The target was L-carnitine dehydrogenase from Streptomyces.

Target sequence: MTREVRHDLPLYRRVVPPEWIDRDGHLSEAHYSVAFASATDSLMEATGLHADYRAATGATLWTVETHVRLLRQVAEGAHLVIRSRVLGSFARRLHFAHEMYVVEGPGAAPAPGAEPVATSELLAVHVDRERGRSVPFPAPVRERHEGLVERPPPWAGRAVGAPPR

Starting nanobody, numbered sequentially along the chain: ELQLVESGGGLVQAGGSLTVSCAASGFTSSNVLTGWSRQAPGKERELVAAIDPLGGIYYADTVKGRFTISRDNAKNTLYLQMNSLKPEDTAMYYCAKFVLEDDELISYWGQGTQVTVSG

In silico complex, binder last:
């Protein structure tokens, strides 16, 4: 019997606009990072670290370390989808990753077994913004993270902090 | 091999501007959380500004709107442009690299550069 694996995080979607294209006609390196930052914002919104929470508490998520792989060039007008994965849940930090795909059109998902065009692996900390010190996640946020943890993909765990065993 | 070398400090009149810089070596600054802290005599060190690998920028409320953090990835150099300086901004300014060890945010600092605002 094959067990179903479910992902609760929304996919980030963007059509690559002309202003993201470099002189060679491809998505610029800087705009891969912009797209990954947007995916991180979506993950934060989906897990309870939304704007109202951040305003009320002064706490937020800061990315401490990242490792980015740029694997394939991306054309103007490509439909990007970024899948986010929680790789490790901890009291004050989060280990997560993003996989960027090009898909056939609006609303499409990456095919099973599709290779990403870029990946980002991130280690982030929950911080009191004014003090610059780590603080525990609220219990509902921590519980949401824990319910999202999945096996790290084969490419993860060698560039930033070790994945959970 | 990790080094953070601050420069550009000095004496400036209130209302003036100054830019301090931090040359990083032994790591790629665009891949890690970096920033600026300051410490006035007899006071705790406080975080002034930070920039993360995704380009997210954070400022202390006391400097927001007056200070600008940036980096030049090609030079592996971090900057803090300080405008509308006040005597309260007088401090030793430190460039920092942040890492996580378990759940603790650990900072590594340079030697600092002195900024003195008179008037």

Every structure and binding outcome here was computed, not measured.

The first mutant carried Y58F in the binder's CDR2, where the tyrosine had rested against target W62. Versus the starting design, Y58F was predicted to bind about equally well. The phenylalanine kept that contact and also reached target R129, suggesting that the hydroxyl was dispensable. The starting design remained the current lead.

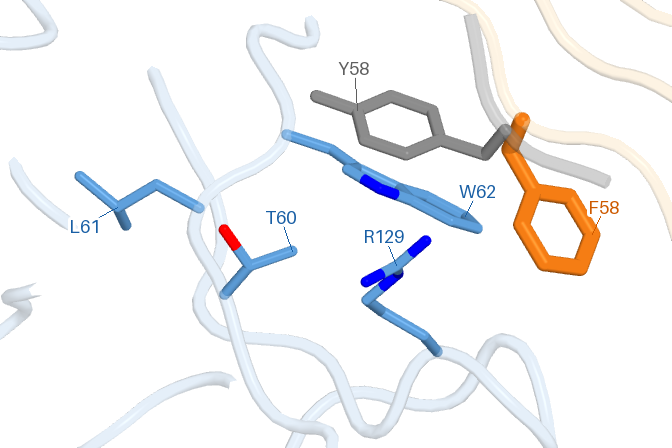
Y58F is shown with target T60, L61, W62 and R129, with the old side chain in gray, the new one in orange and target residues in blue. The close-ups each come from a single predicted structure, whose polar contacts are dashed; a bond that most other predictions lack is treated as absent in the text.

In N31D/L54W, CDR1 residue N31 had shared a backbone hydrogen bond with target T66, and CDR2 residue L54 had touched target A37, T63 and L122. The pair weakened the predicted interaction and was dropped. D31 kept the backbone bond, while W54 spread over a wider patch that included target S33, F36, V68 and S120. The broader contact did not explain the loss, and neither replacement was tested alone.

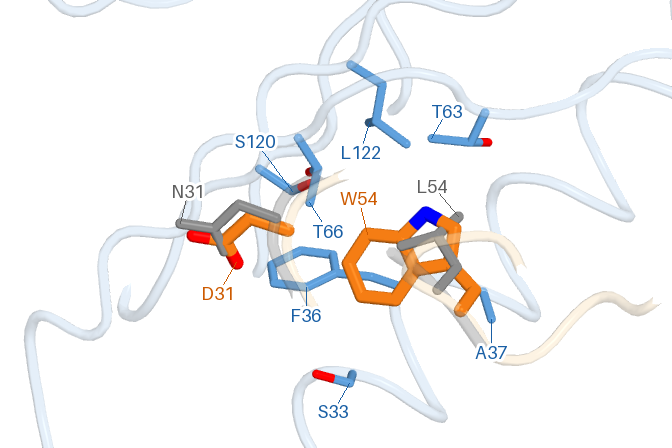
N31D/L54W is shown with target S33, F36, A37, T63, T66, S120 and L122.

D103W replaced a CDR3 aspartate that had lain against target R92, formed a salt bridge with R93 and hydrogen-bonded through its backbone to S134. Following D103W, the target was expected to be bound far worse than by the current lead. No reliable binding arrangement emerged. A bulky, neutral ring probably made a poor substitute for a negative charge beside the target's arginines.

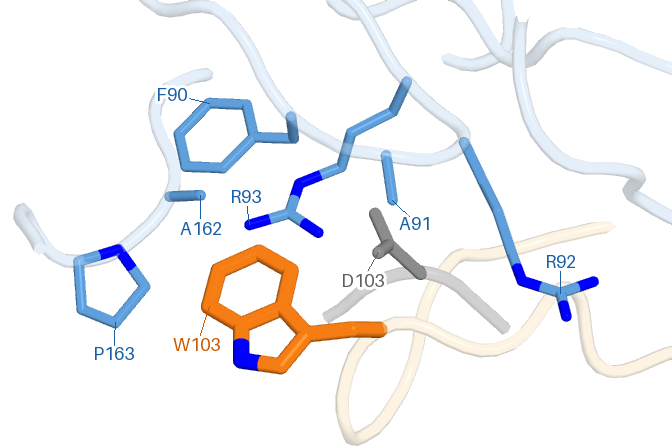
D103W is shown with target F90, A91, R92 and R93.

D52Y/L100Y altered D52 in CDR2, which had touched target T63, and L100 in CDR3, which had nestled among target V64, R93, L123 and V125. Versus the current lead, this mutant was predicted to bind far worse. It could not be placed on the target with confidence. Either tyrosine might have been too large for its site, but their effects could not be separated.

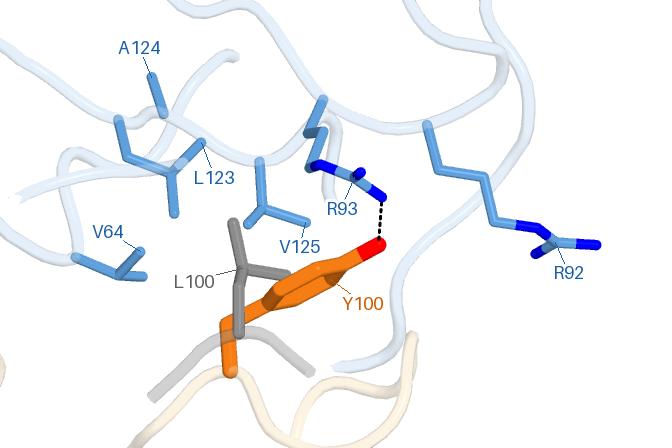
L100Y is shown with target V64, R92, R93, L123 and V125.

F98W enlarged a CDR3 residue that had only grazed target V64. The replacement greatly weakened the modelled interaction, leaving the complex without a dependable structure. The sparse contacts of F98 did not explain so large an effect, although the bigger ring might have disturbed the shape of the loop.

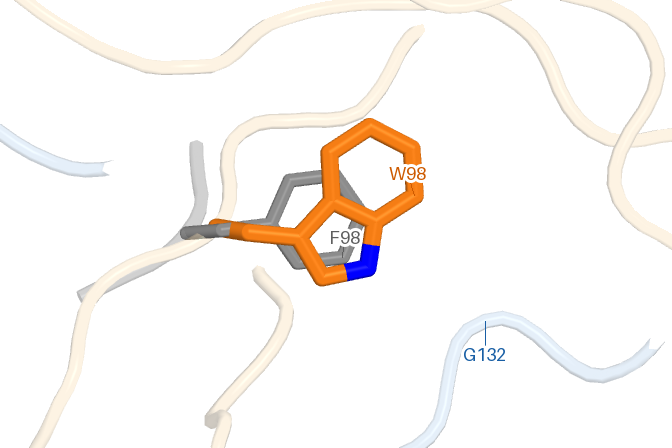
F98W is shown with target G132.

L100M changed the CDR3 leucine seated against target V64, R93, L123 and V125. Following L100M, the target was expected to be bound about as well as by the current lead. Methionine touched the same residues, suggesting that this largely nonpolar patch accepted a flexible hydrophobic chain of similar size. The leucine was retained.

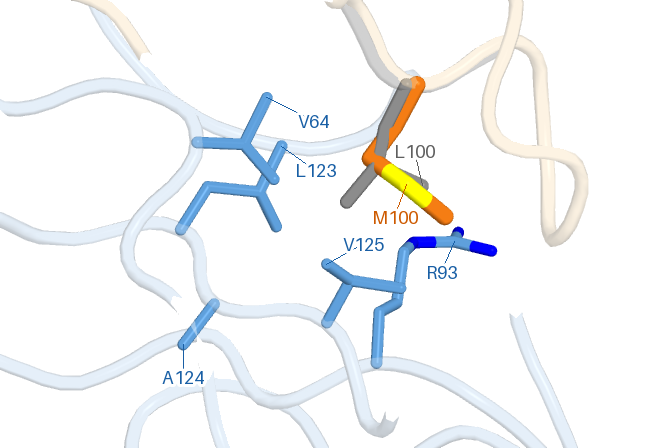
L100M is shown with target V64, R93, L123, A124 and V125.

In L33N/D103S, CDR1 residue L33 had contacted target W62 and V64 and shared a backbone hydrogen bond with the latter, while binder D103 had engaged target R92, R93 and S134. Versus the current lead, the mutant was predicted to bind far worse. Its position on the target was uncertain. The loss of hydrophobic contact, of the salt bridge or of both could have been responsible.

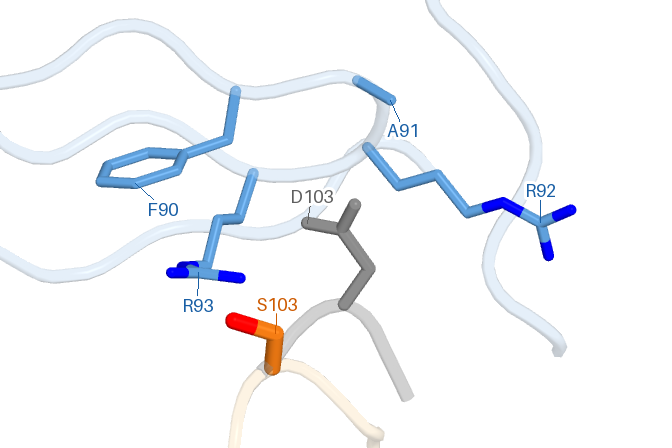
D103S is shown laid onto the earlier design's pose, with target F90, A91, R92 and R93.

L33H changed only the CDR1 leucine lying against target W62 and V64. The replacement sharply weakened the computed interaction, and no trustworthy set of contacts was obtained. A rigid, polar ring was probably ill suited to the nonpolar surface that the leucine had covered.

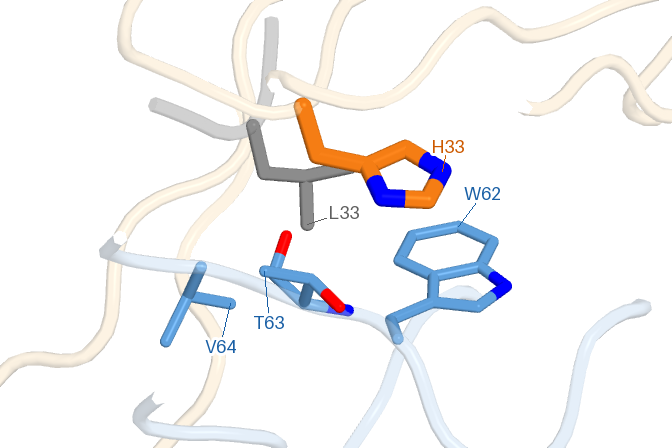
L33H is shown with target W62, T63 and V64.

P53V/Y58F combined two CDR2 replacements. P53 had lain along the target strand from T63 to T66, and Y58 against target W62. Following P53V/Y58F, the target was expected to be bound better than by the current lead, and both replacements were carried forward. V53 gained a backbone hydrogen bond with target T63, binder D52 also bonded to the T63 backbone, and binder A50 met target W62. F58 again reached target R129, while binder L33 lost its backbone bond. Because Y58F alone had been neutral, the gain probably came from valine, which has the backbone NH that proline lacks.

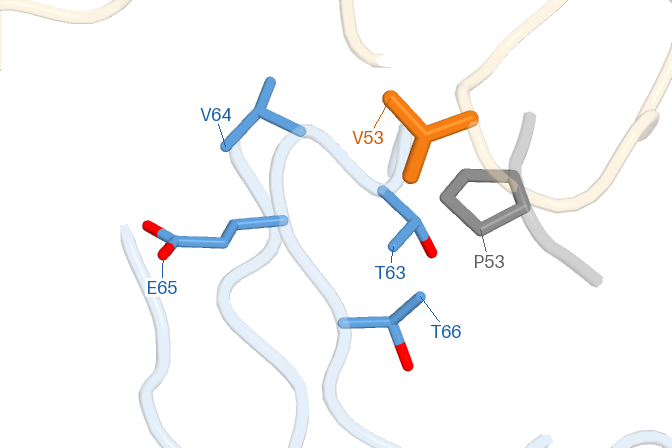
P53V is shown with target T63, V64, E65 and T66.

L33W/V53H placed rings at two binder positions, where L33 had touched target W62 and V64 and V53 had followed the target strand from T63 to T66. Versus the current lead, the mutant was predicted to bind far worse. No convincing complex was found. Crowding against the strand was a plausible cause, but it could not be assigned to either ring.

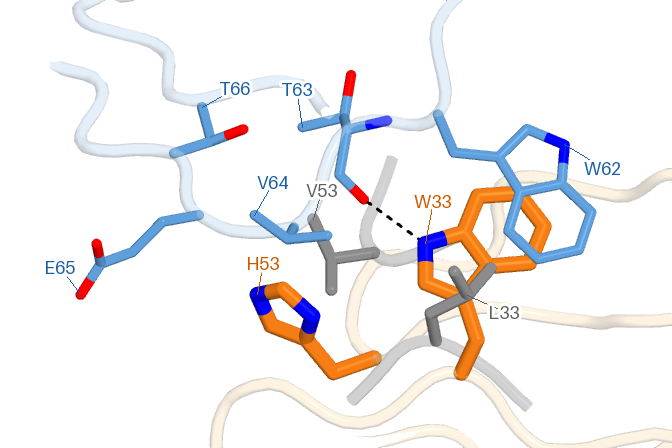
L33W/V53H is shown with target W62 through T66.

L54V shortened a CDR2 side chain that, in the current lead, touched target T63 and T66. The replacement strengthened the predicted interaction and was kept. Valine touched the same residues, so the contacts did not explain the gain. Its compact, branched shape might have fitted more easily beside the strand.

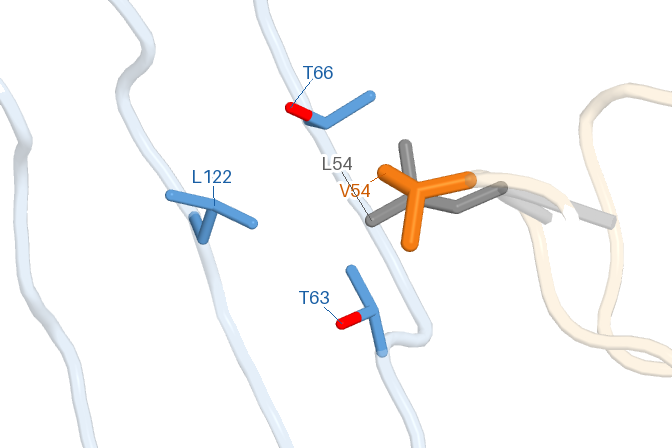
L54V is shown with target T63, T66 and L122.

V53W replaced the CDR2 valine that ran along target T63 to T66 and bonded to the T63 backbone. Following V53W, the target was expected to be bound far worse than by the current lead. The binder had no reliable placement. Tryptophan still offered a backbone NH, so its bulk was the likelier problem where the two chains came close.

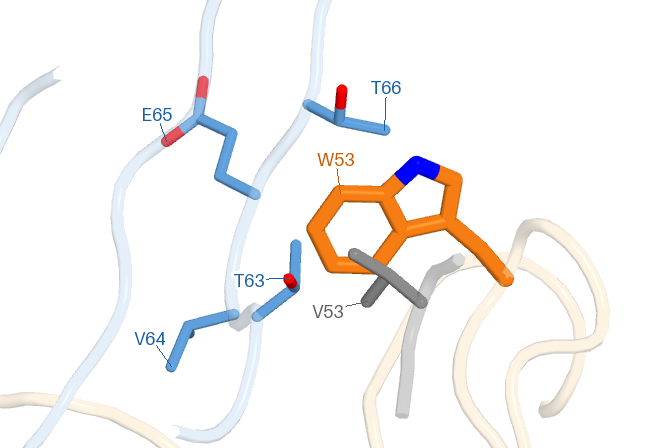
V53W is shown with target T63, V64, E65 and T66.

In L33V/D52S, binder L33 had contacted target W62 and V64, and binder D52 had touched target T63 and hydrogen-bonded to its backbone. Versus the current lead, the mutant was predicted to bind worse. V33 kept the leucine's partners, but S52 lost the hydrogen bond and only brushed target T63. That lost bond was a plausible cause, although contacts also shifted in CDR3 and neither replacement was isolated.

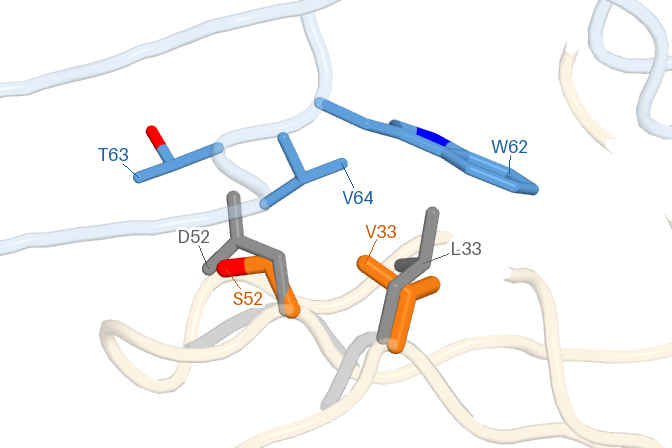
L33V/D52S is shown with target W62, T63 and V64.

L33D/A50G changed a CDR1 and a CDR2 residue that had both rested on target W62, with L33 also meeting target V64. Together they severely weakened the modelled interaction, and the bound arrangement was unresolved. Burying a charge against nonpolar residues was probably costly, while glycine removed a contacting methyl group and might have loosened the backbone.

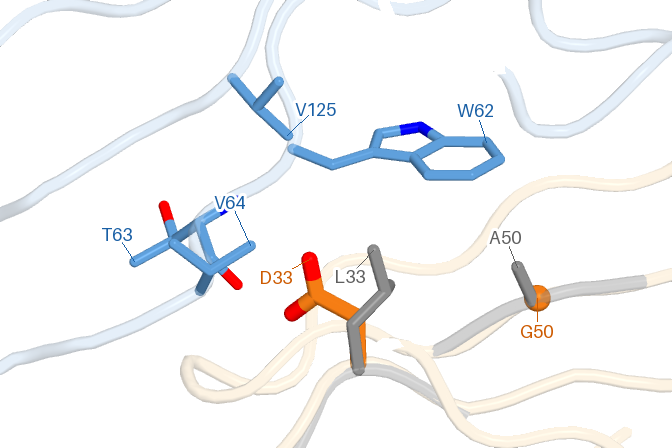
L33D/A50G is shown laid onto the earlier design's pose, with target W62, T63, V64 and V125.

L33K/L100I altered two binder leucines that converged on target V64. L33 had also touched target W62, and L100 had touched target R93, L123 and V125. Following L33K/L100I, the target was expected to be bound far worse than by the current lead. No dependable contacts emerged. A poorly accommodated lysine was consistent with the other polar replacements at position 33, but the different branching of isoleucine could also have contributed.

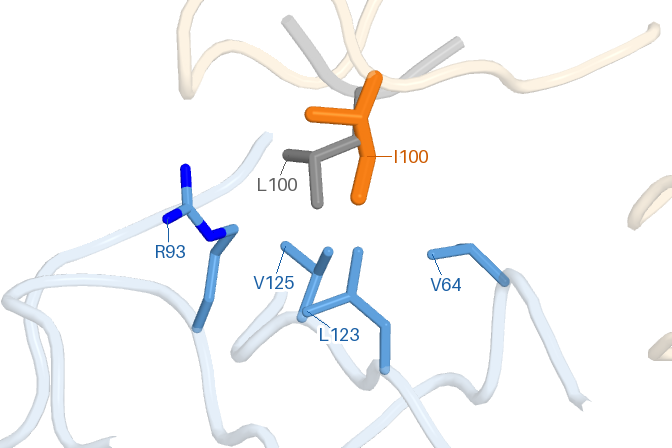
L100I is shown with target V64, R93, L123 and V125.

L33V/G56K shortened the CDR1 leucine on target W62 and V64 and replaced a CDR2 glycine that had made no consistent contact. Versus the current lead, the mutant was predicted to bind better, and both replacements were adopted. V33 preserved the leucine's contacts, and K56 formed a salt bridge with D41 on a target helix. Binder F98 gained contact with target W62, while binder L100 and L105 lost contact with target R93 and V125, respectively. The new charge pair was a likely contributor, though G56K was never tested alone.

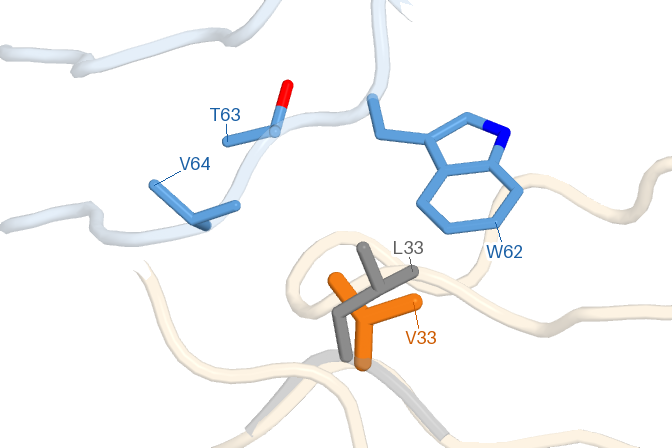
L33V is shown with target W62, T63 and V64.

V54Y enlarged the CDR2 valine beside target T63 and T66. The replacement weakened the predicted interaction and was discarded. Tyrosine additionally reached target A37 and L122 and hydrogen-bonded to the backbone of target S33, but neighboring binder V53 lost contact with target T66. As in the mutant containing L54W, a large ring touched more of the target without benefit, perhaps because it shifted the loop along the strand.

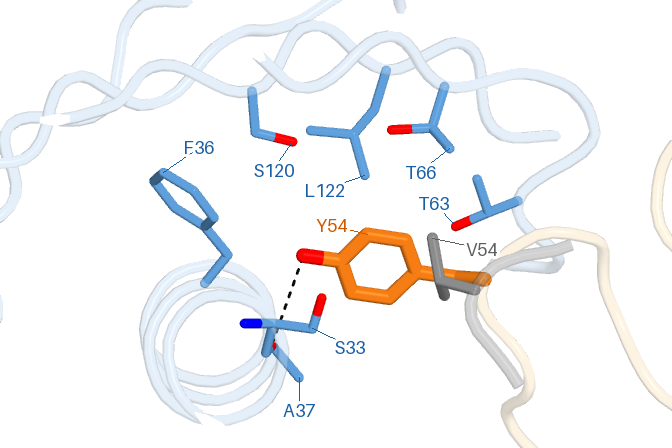
V54Y is shown with target S33, F36, A37, T63, T66, S120 and L122.

D103E lengthened the CDR3 aspartate that lay against target R92, bonded to its backbone, paired with target R93 and made a backbone hydrogen bond to target S134. Following D103E, the target was expected to be bound about as well as by the current lead. Glutamate reproduced these interactions, although binder L105 lost its own bond to target S134. Charge appeared to matter more than length here, and the aspartate was retained.

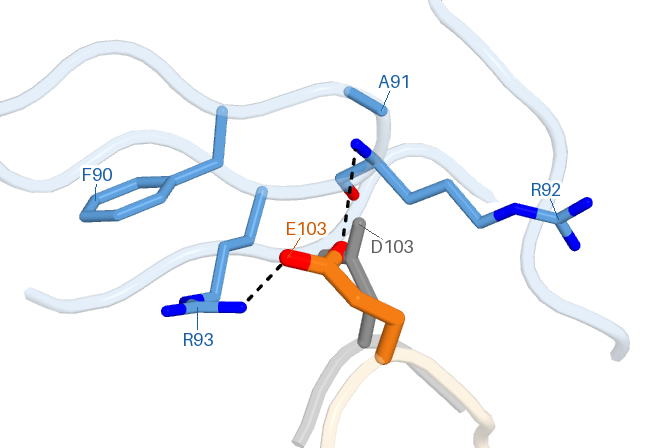
D103E is shown with target F90, A91, R92 and R93.

The best design overall carried L33V/P53V/L54V/G56K/Y58F. It had a confidently modelled interface and was predicted to bind far better than the starting nanobody.

Final sequence: ELQLVESGGGLVQAGGSLTVSCAASGFTSSNVVTGWSRQAPGKERELVAAIDVVGKIFYADTVKGRFTISRDNAKNTLYLQMNSLKPEDTAMYYCAKFVLEDDELISYWGQGTQVTVSG

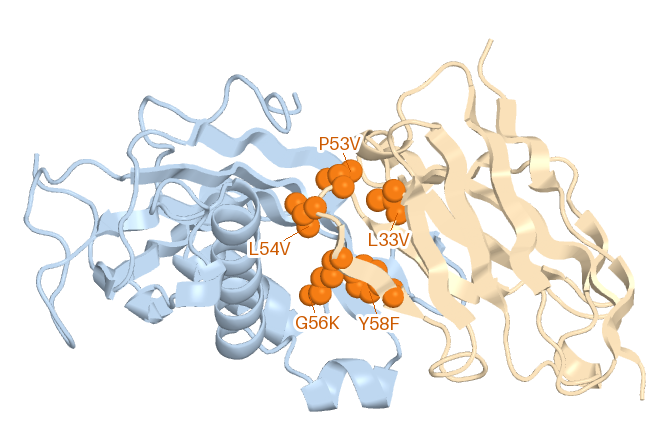
The whole final complex is shown with the target in pale blue, the binder in pale orange and the side chains that differ from the start as orange spheres.

Taken together, the predictions favored a binder that fitted closely along the target strand from W62 to T66. Binder V33, L47, A50, F58, F98 and L105 gathered around target W62, while binder D52 and V53 hydrogen-bonded to the backbone of target T63. Valine was the preferred residue tried at binder positions 53 and 54. Position 33 suited leucine or valine, position 58 accepted phenylalanine or tyrosine, and position 100 took leucine or methionine against target V64, L123 and V125. Around this core, the predictions favored complementary charges: an acidic residue at binder position 103 for target R93, and probably lysine at 56 for target D41. Framework residues E44 and D61 also paired with target R131 and R129 in the final model.

The predictions argued against large aromatic side chains at binder positions 53 and 54, tryptophan at 98 or 103, and histidine at 33. Other polar, charged or bulky residues at 33, replacements of D52, glycine at 50, and tyrosine or isoleucine at 100 also fared poorly, though these were tested only in pairs. Compact nonpolar side chains, backbone hydrogen bonds and matched charges were favored over added bulk.